# Talking a small binder onto a helical surface

The target is a 3-oxoacyl-ACP synthase from Aquirufa, though the chain modelled here may be only one domain of it. Enzymes of this name extend carbon chains in fatty acid synthesis.

Target sequence: MKNWIDIKKQLLEEIQLRIEQNIQEAQVAYEQAKESRDSDTKSSAGDKYETGREMMQREMDKCSAVIDQNKHSLQIILKLPSNRSYLQVDKGALIETNMGIYYMLIGLGKMILEQKEYFIISPESPIGELFWAKKVGDKIVLRDQKIQILGIY

The starting binder is a 79-residue minibinder.

Starting design: SEEQRKAWKHYLKLQKELFERAPEIVVVMVPSGNQAKDLVYHEGGVVPLTFTNEEIQKITPEEFLAEWRKARAEQEAAQ

A model of the two together, with the target as the first chain:
């Protein structure tokens, strides 16, 4: 018999750790690119090739986007109400199905907790839209597969 | 370690309290050995803070914010 309240708690803690690690890794990469950009000189290859400074600036922009995306995900997690019952799939619901266990929250993809797989999905994703407002016993169809909802927690 | 696990659980509580009291910042914590290295994102940039695991277990939200503001002022003065 599974304790879904405890599973959700553990899964949320792991999701938050992943998000904070993603931010830290991107921050380190940003700072390394910034240091390289600030110490670099213009290429002697001329106008046809991207300069080292432009490459580093583009890397910094990528890192900034990752940081911003994960900061917003963190705020979503921090705003979640605790201990809510679900009559239908809504943001914050853990969805048990015959094809896996889904968590309607943010678009993180697959996570493994205690050797079991969980799929962390956003309400705005294609599969999130299919699950939205569904109830226990409902079916969705994704890529010619029928997925039946067995529980919502 | 058990001390790291205790520090992490306390940090989750602290972070939620900080979110409620200072919505203008986002605090990120990454455990690093016996320390908690925090990043405080605010409108003007990012300020790093470092606490031992023992310190983070004792610090109040008010004390954390005071340390952040002090570190931000020092960073701005160095520019």

The site lay on two helical stretches of the target. One offered E13, Q16, L17, E20, I23, Q24 and Q27, a largely polar face with two acids. The other offered I67, K71, L74, Q75, L78 and K79, with L80 in the loop just beyond.

The binder met this surface with its first helix and two strands. From the helix, W8 packed on the target's L17, L12 on E13 and Q16, and F19 on L78 and K79, while Q15 hydrogen-bonded to Q16 and E20. From the strands, V26, V28, V30, L39 and Y41 supplied mostly nonpolar contacts, and the backbones of M29 and K37 hydrogen-bonded to E20 and Q24.

Every structure and every verdict below was computed; nothing was measured at the bench.

## 1. Y11H

The first mutation replaced a large aromatic on the binder's first helix with a smaller, more polar one. In the starting design, Y11 only grazed the target's E20.

The design was superior by the score, and H11 was carried forward in the new parent. Yet the model showed no steady contact for H11, and L39 lost its packing on Q24. The contacts therefore don't explain the gain; at most, a smaller polar ring may sit more easily beside an acid.

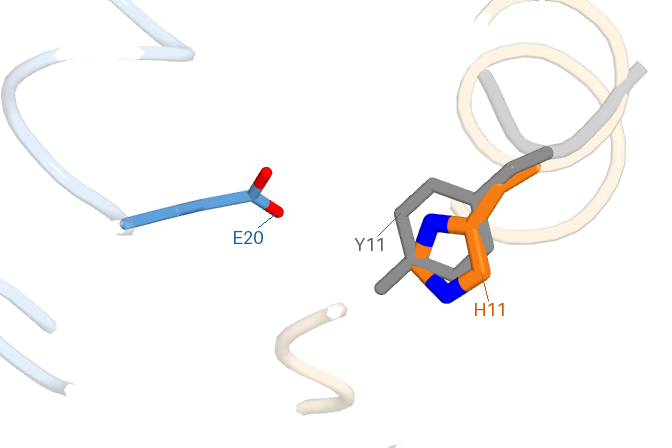
Y11H, with the old side chain in gray, the new one in orange and the target's E20 in blue. The close-ups each come from a single predicted structure, whose polar contacts are dashed; the text counts only contacts that most of the models share.

## 2. Q15R

Q15, one helical turn along from H11, hydrogen-bonded to the target's Q16 and E20 and packed on L78. The mutation put a long, positively charged arginine there.

It was predicted to diminish binding severely, and the parent stayed as it was. R15 did form a salt bridge with E20 and kept its packing on L78, but the hydrogen bond to Q16 was gone, and Y41 no longer packed on Q27. One attractive charge pair evidently did not settle the matter; arginine's bulk may have cost more than its charge returned.

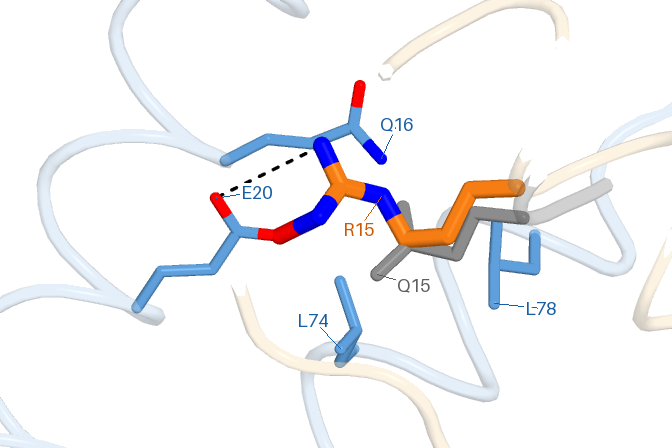
Q15R, drawn with the target's Q16, E20, L74 and L78.

## 3. K9R, F19Y and R72K

Three mild swaps came together. K9 formed a salt bridge with the target's E13, F19 packed on L78 and K79, and R72, on the third helix, had no steady target contact.

By the score, this design was level with its parent, which was kept. R9 held the salt bridge, Y19 held the packing, and K72 remained uninvolved, although Q15 lost its contact with L78. Each swap preserved charge or aromaticity, which probably explains the small net effect.

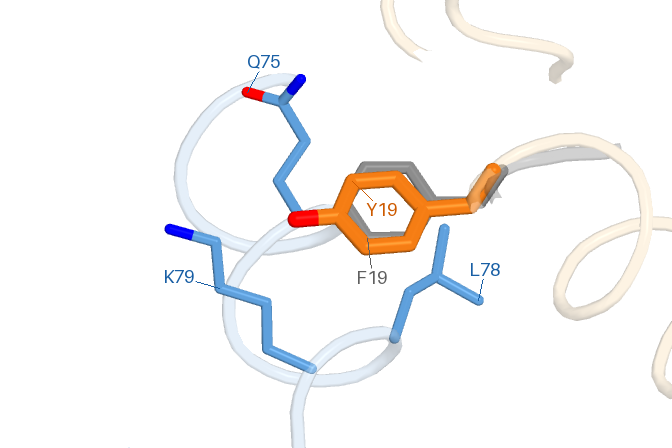
F19Y, drawn with the target's Q75, L78 and K79.

## 4. F19Y

Here the tyrosine was tested alone. F19 sat on the first helix, packed against the target's L78 and K79, and the mutation added a hydroxyl to its ring.

No real change in affinity was expected, so F19 remained in the parent. Y19 packed on the same two residues. Elsewhere H11 now hydrogen-bonded to E20 and Q15 reached L74, but these additions brought no clear benefit. The aromatic ring was retained, which likely accounts for the even result.

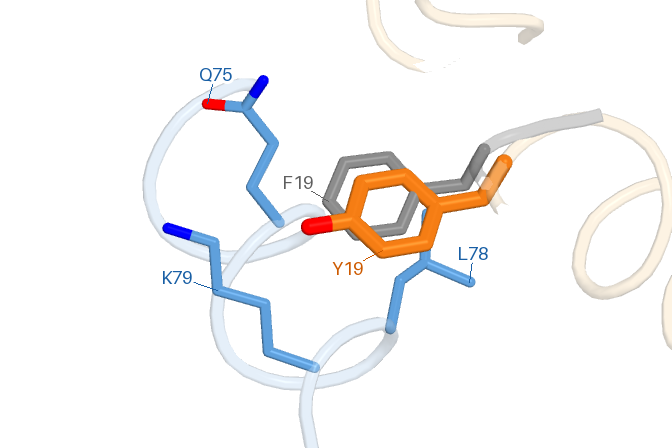
F19Y on its own, drawn with the target's Q75, L78 and K79.

## 5. K16V, F19L and Y41F

This design trimmed three contact residues at once. K16 hydrogen-bonded to the backbone of the target's L78, F19 packed on L78 and K79, and Y41 packed on I23, Q27, I67 and K71 while also hydrogen-bonding to Q27.

The combination was expected to reduce affinity greatly, and it was dropped. The model no longer placed the binder reliably, so there were no new contacts to interpret. Valine cannot replace lysine's hydrogen bond, nor phenylalanine that of tyrosine, so lost polar contacts are a plausible cause, but the three mutations cannot be separated.

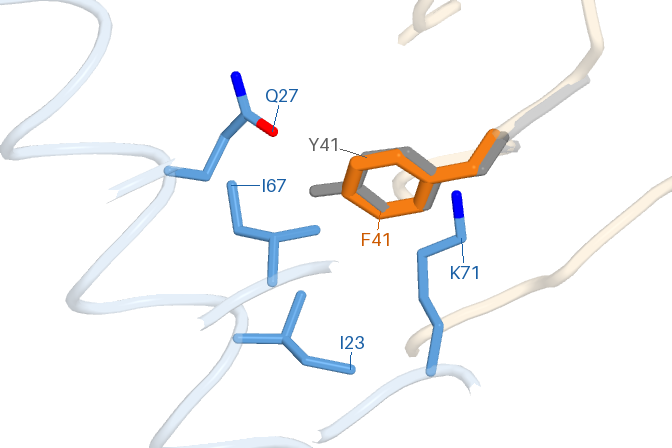
Y41F laid onto the earlier design's pose, drawn with the target's I23, Q27, I67 and K71.

## 6. V27L

V27, on the first strand, made only marginal contact with the target's E20 and L74. The mutation enlarged it slightly, to leucine.

By the score, the design was inferior by a wide margin, and V27 stayed. L27 made the same marginal contacts, and H11 even gained a hydrogen bond to E20. Nothing at the interface accounts for so large a loss. The extra bulk may have disturbed the binder itself, but that is a guess.

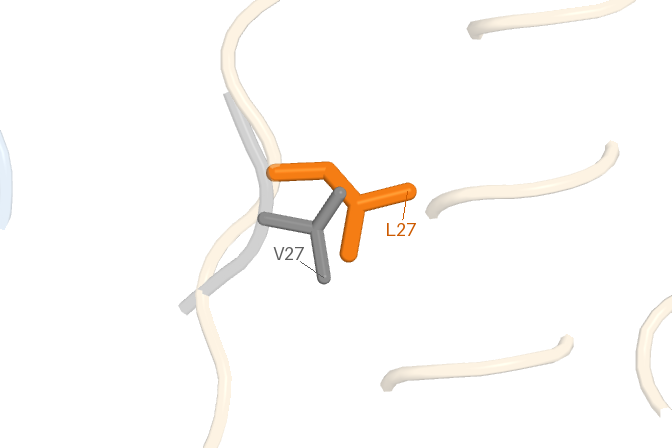
V27L, with no target residue close enough to be drawn.

## 7. V28D

Next door, V28 packed on the target's E20 and I23. The mutation exchanged this nonpolar side chain for a negatively charged one.

Binding was predicted to fall sharply, and the parent was unchanged. No dependable placement on the target emerged. A negative charge set between an acid and an isoleucine is a likely culprit, since it would be repelled by one and poorly matched to the other.

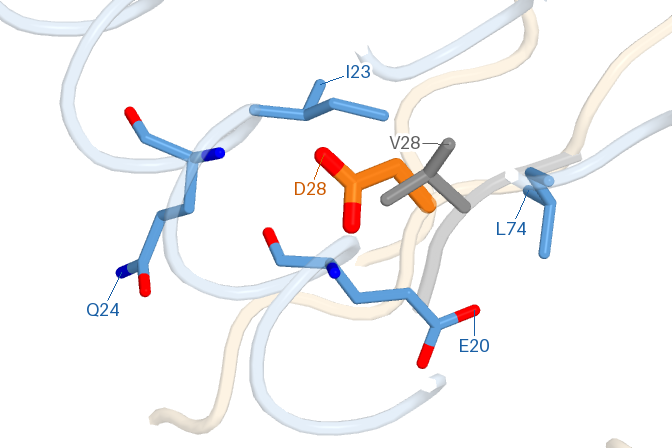
V28D laid onto the earlier design's pose, drawn with the target's E20, I23, Q24 and L74.

## 8. H11K, V27A and L39I

Three positions changed together again. H11 had no steady target contact in the parent, V27 brushed E20 and L74, and L39, on the second strand, packed on Q27.

This set was expected to reduce affinity by a large amount, and none of it was kept. The predicted complex was too uncertain to read contacts from. With three mutations and no interpretable interface, the cause remains open.

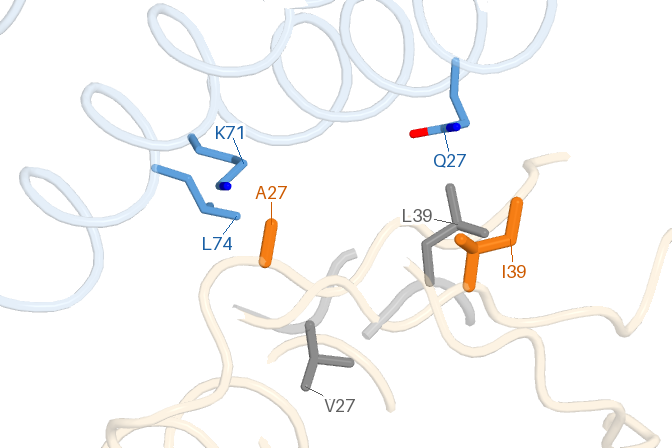
V27A and L39I laid onto the earlier design's pose, drawn with the target's Q27, K71 and L74.

## 9. V28L

Position 28 came up again, this time with its nonpolar character preserved. V28 packed on the target's E20 and I23, and leucine offered a larger version of the same chemistry.

The score put it far below the parent, so valine remained. Once more the model gave no trustworthy binding arrangement. Size is the likely problem: the space beside E20 and I23 may not admit a longer side chain.

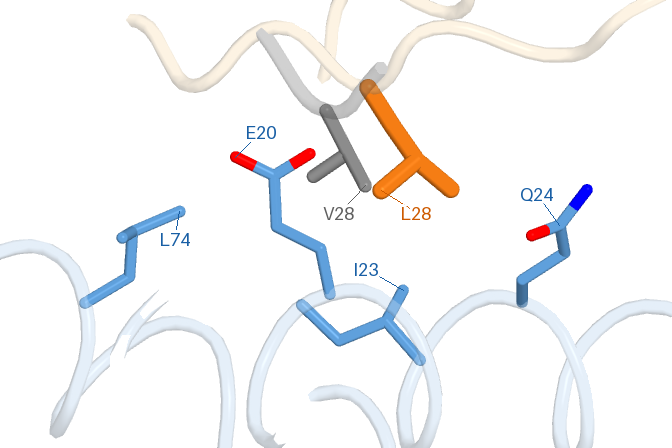
V28L, drawn with the target's E20, I23, Q24 and L74.

## 10. F19V

F19 still packed on the target's L78 and K79. This mutation removed the aromatic ring altogether, leaving a compact valine.

The two designs came out roughly equal, and F19 was retained. V19 still packed on L78 and K79, and H11 again picked up its hydrogen bond to E20. Since tyrosine had also been tolerated, this position may need some nonpolar surface more than a ring.

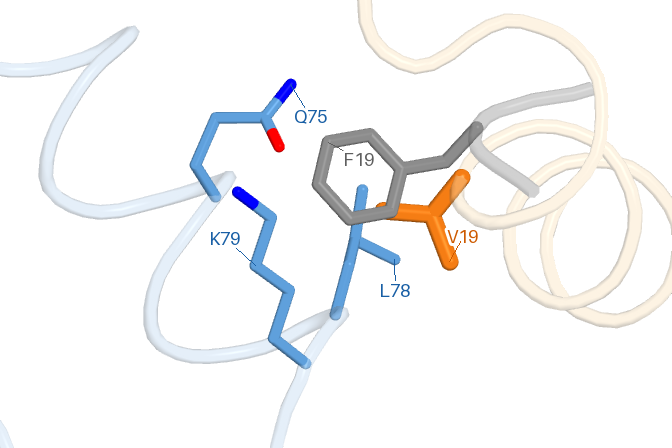
F19V, drawn with the target's Q75, L78 and K79.

## 11. F19Y, V26I and V46D

F19Y returned with two companions. V26, on the first strand, packed on the target's K71 and Q75, while V46, on the third strand, just reached Q27.

Together they were predicted to weaken binding considerably, and the parent stood. I26 added packing on L74, but D46 lost its touch on Q27, and Q15 lost its hydrogen bond to Q16. F19Y alone had been neutral, so suspicion falls on V26I, V46D or their combination. Swapping a nonpolar residue for a charged one is the harsher change, but no variant isolates it.

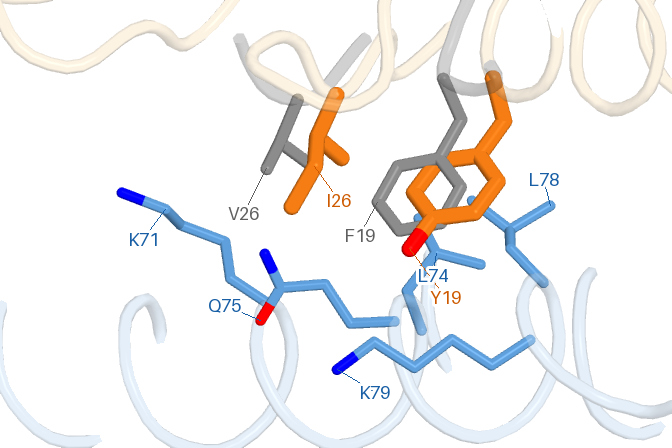
V26I and F19Y, drawn with the target's K71, L74, Q75, L78 and K79.

## 12. Q15L

Back on the helix, Q15 hydrogen-bonded to the target's Q16 and E20 and packed on L78. Leucine kept a similar size but gave up the polar group.

A large loss of affinity was expected, and Q15 stayed. The model could not settle on a reliable complex. Leucine cannot hydrogen-bond through its side chain, which would leave Q16 and E20 without their partner.

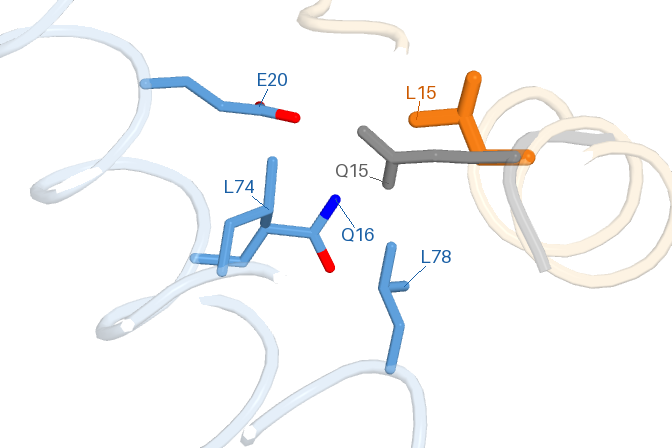
Q15L, drawn with the target's Q16, E20, L74 and L78.

## 13. Q15S

The same glutamine, with the same contacts to Q16, E20 and L78, was now shortened to serine, which is small but still polar.

This mutation was predicted to boost binding, and S15 joined H11 in the new parent. S15 kept the hydrogen bond to Q16 and gave up the contacts with E20 and L78. H11 now hydrogen-bonded to E20, and F19 extended its packing to Q75. A short polar side chain may leave room for these neighbors.

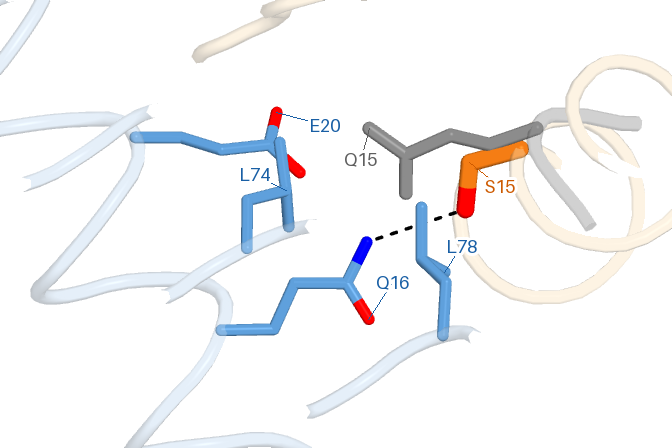
Q15S, drawn with the target's Q16, E20, L74 and L78.

## 14. V28A

In the new parent, V28 still packed on the target's E20 and I23. The mutation cut it down to alanine.

No meaningful change in affinity was predicted, and V28 was kept. A28 packed on the same pair. The K37 backbone gained a hydrogen bond to Q24 and L39 packed on Q24, while the M29 backbone lost its bond to E20. Those exchanges may have balanced out, and a small nonpolar residue was evidently acceptable here.

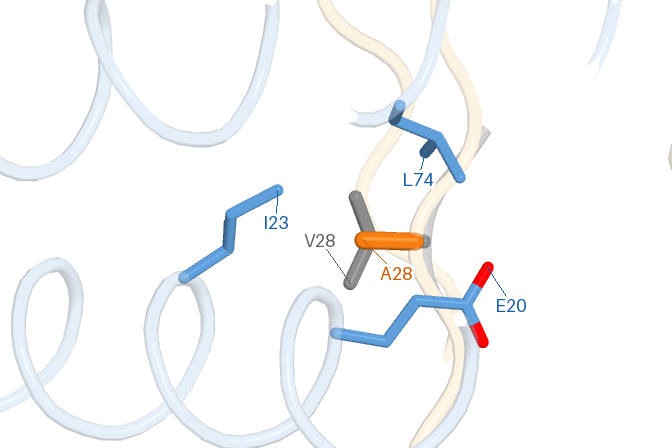
V28A, drawn with the target's E20, I23 and L74.

## 15. S15E

S15 hydrogen-bonded to the target's Q16. Glutamate made the side chain longer and negatively charged.

By the score, the design was much inferior, and serine stayed. No confident complex was produced. The target's E20 lies close by, so repulsion between like charges is a reasonable inference.

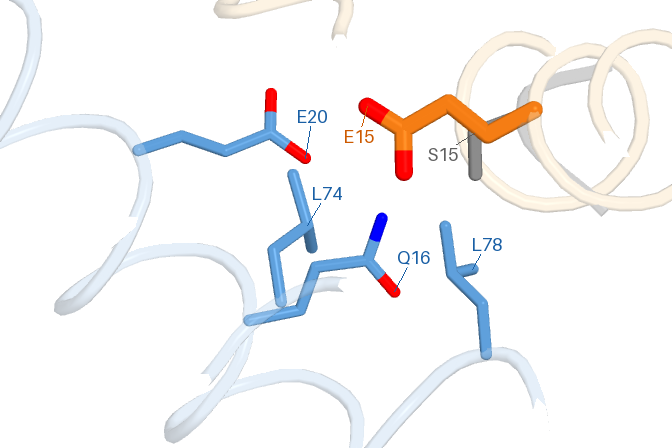
S15E laid onto the earlier design's pose, drawn with the target's Q16, E20, L74 and L78.

## 16. L39A

L39 packed on the target's Q27 from the second strand. Alanine removed most of that side chain.

Predicted affinity hardly moved, and L39 remained in the parent. A39 made no steady target contact, and V30 lost its packing on E20 and Q21. The contacts would have suggested a penalty, so they don't explain the even score.

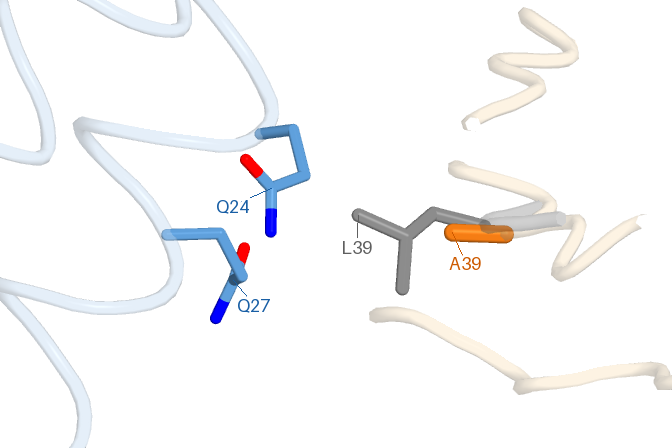
L39A, drawn with the target's Q24 and Q27.

## 17. V28A, V30A and D38Y

V28 packed on the target's E20 and I23, V30 packed on E20, Q21 and Q24, and D38 had no steady target contact. Two valines were trimmed to alanine, and the aspartate became tyrosine.

The set was expected to enhance affinity, and all three mutations were carried forward. A28 kept its packing, and its backbone now hydrogen-bonded to Q24. A30 kept only Q24, which Y38 just touched. The K37 backbone and L39 also engaged Q24. Smaller strand residues may have allowed a closer fit, but V28A alone had been neutral, and the shares of V30A and D38Y are unknown.

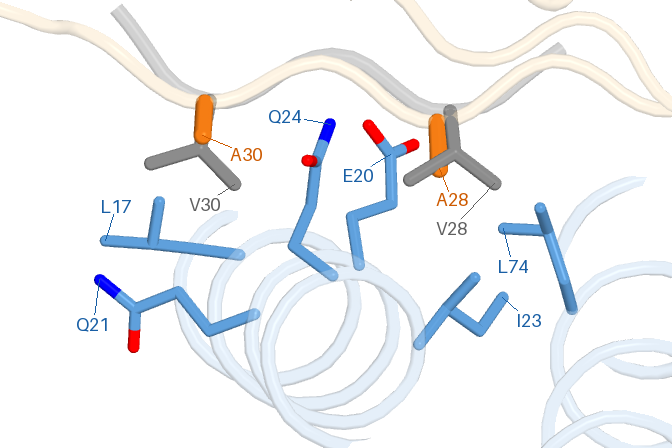
V28A and V30A, drawn with the target's L17, E20, Q21, I23, Q24 and L74.

## The overall best

That last design finished as the best overall, and was predicted to be far superior to the start. It carried Y11H, Q15S, V28A, V30A and D38Y.

Final design: SEEQRKAWKHHLKLSKELFERAPEIVVAMAPSGNQAKYLVYHEGGVVPLTFTNEEIQKITPEEFLAEWRKARAEQEAAQ

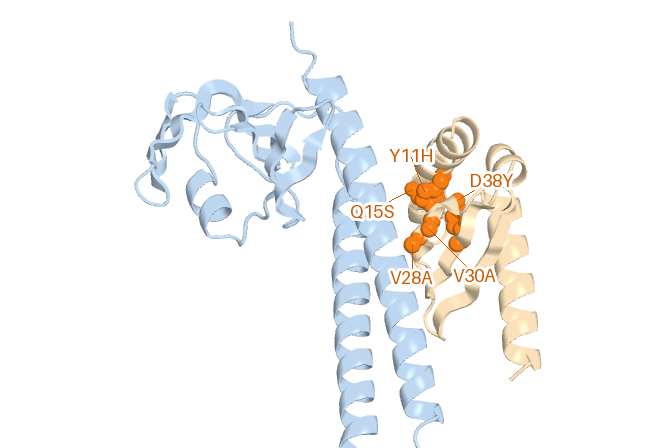
The whole final complex, with the target in pale blue, the binder in pale orange and the side chains that differ from the start as orange spheres.

## What this target wants from a binder

The predictions favor a first helix that lays W8 and L12 along the target's E13, Q16, L17 and E20, with a positive charge at position 9 to meet E13. Neither W8 nor L12 was ever varied, so their importance is inferred from contacts alone. Position 11 favored histidine over tyrosine. Position 15 favored a small polar residue: serine did best, while arginine, leucine and glutamate all fared badly. Position 19 needs some nonpolar surface against L78 and K79, and phenylalanine, tyrosine and valine served about equally.

On the strands, position 28 favored small nonpolar side chains, with leucine and aspartate both strongly disfavored. Valine at 27 is best left alone, given the heavy loss with leucine. L39 tolerated alanine, so its packing seems less critical than it looks. Y41 spans I23, Q27, I67 and K71 and is worth keeping, though it was altered only alongside other mutations. The alanine at 30 and tyrosine at 38 belong to a winning set, not to any proven individual effect.

What to avoid, on these predictions, is added bulk at 27 or 28 and negative charge near E20. A new salt bridge is no guarantee either, as Q15R showed.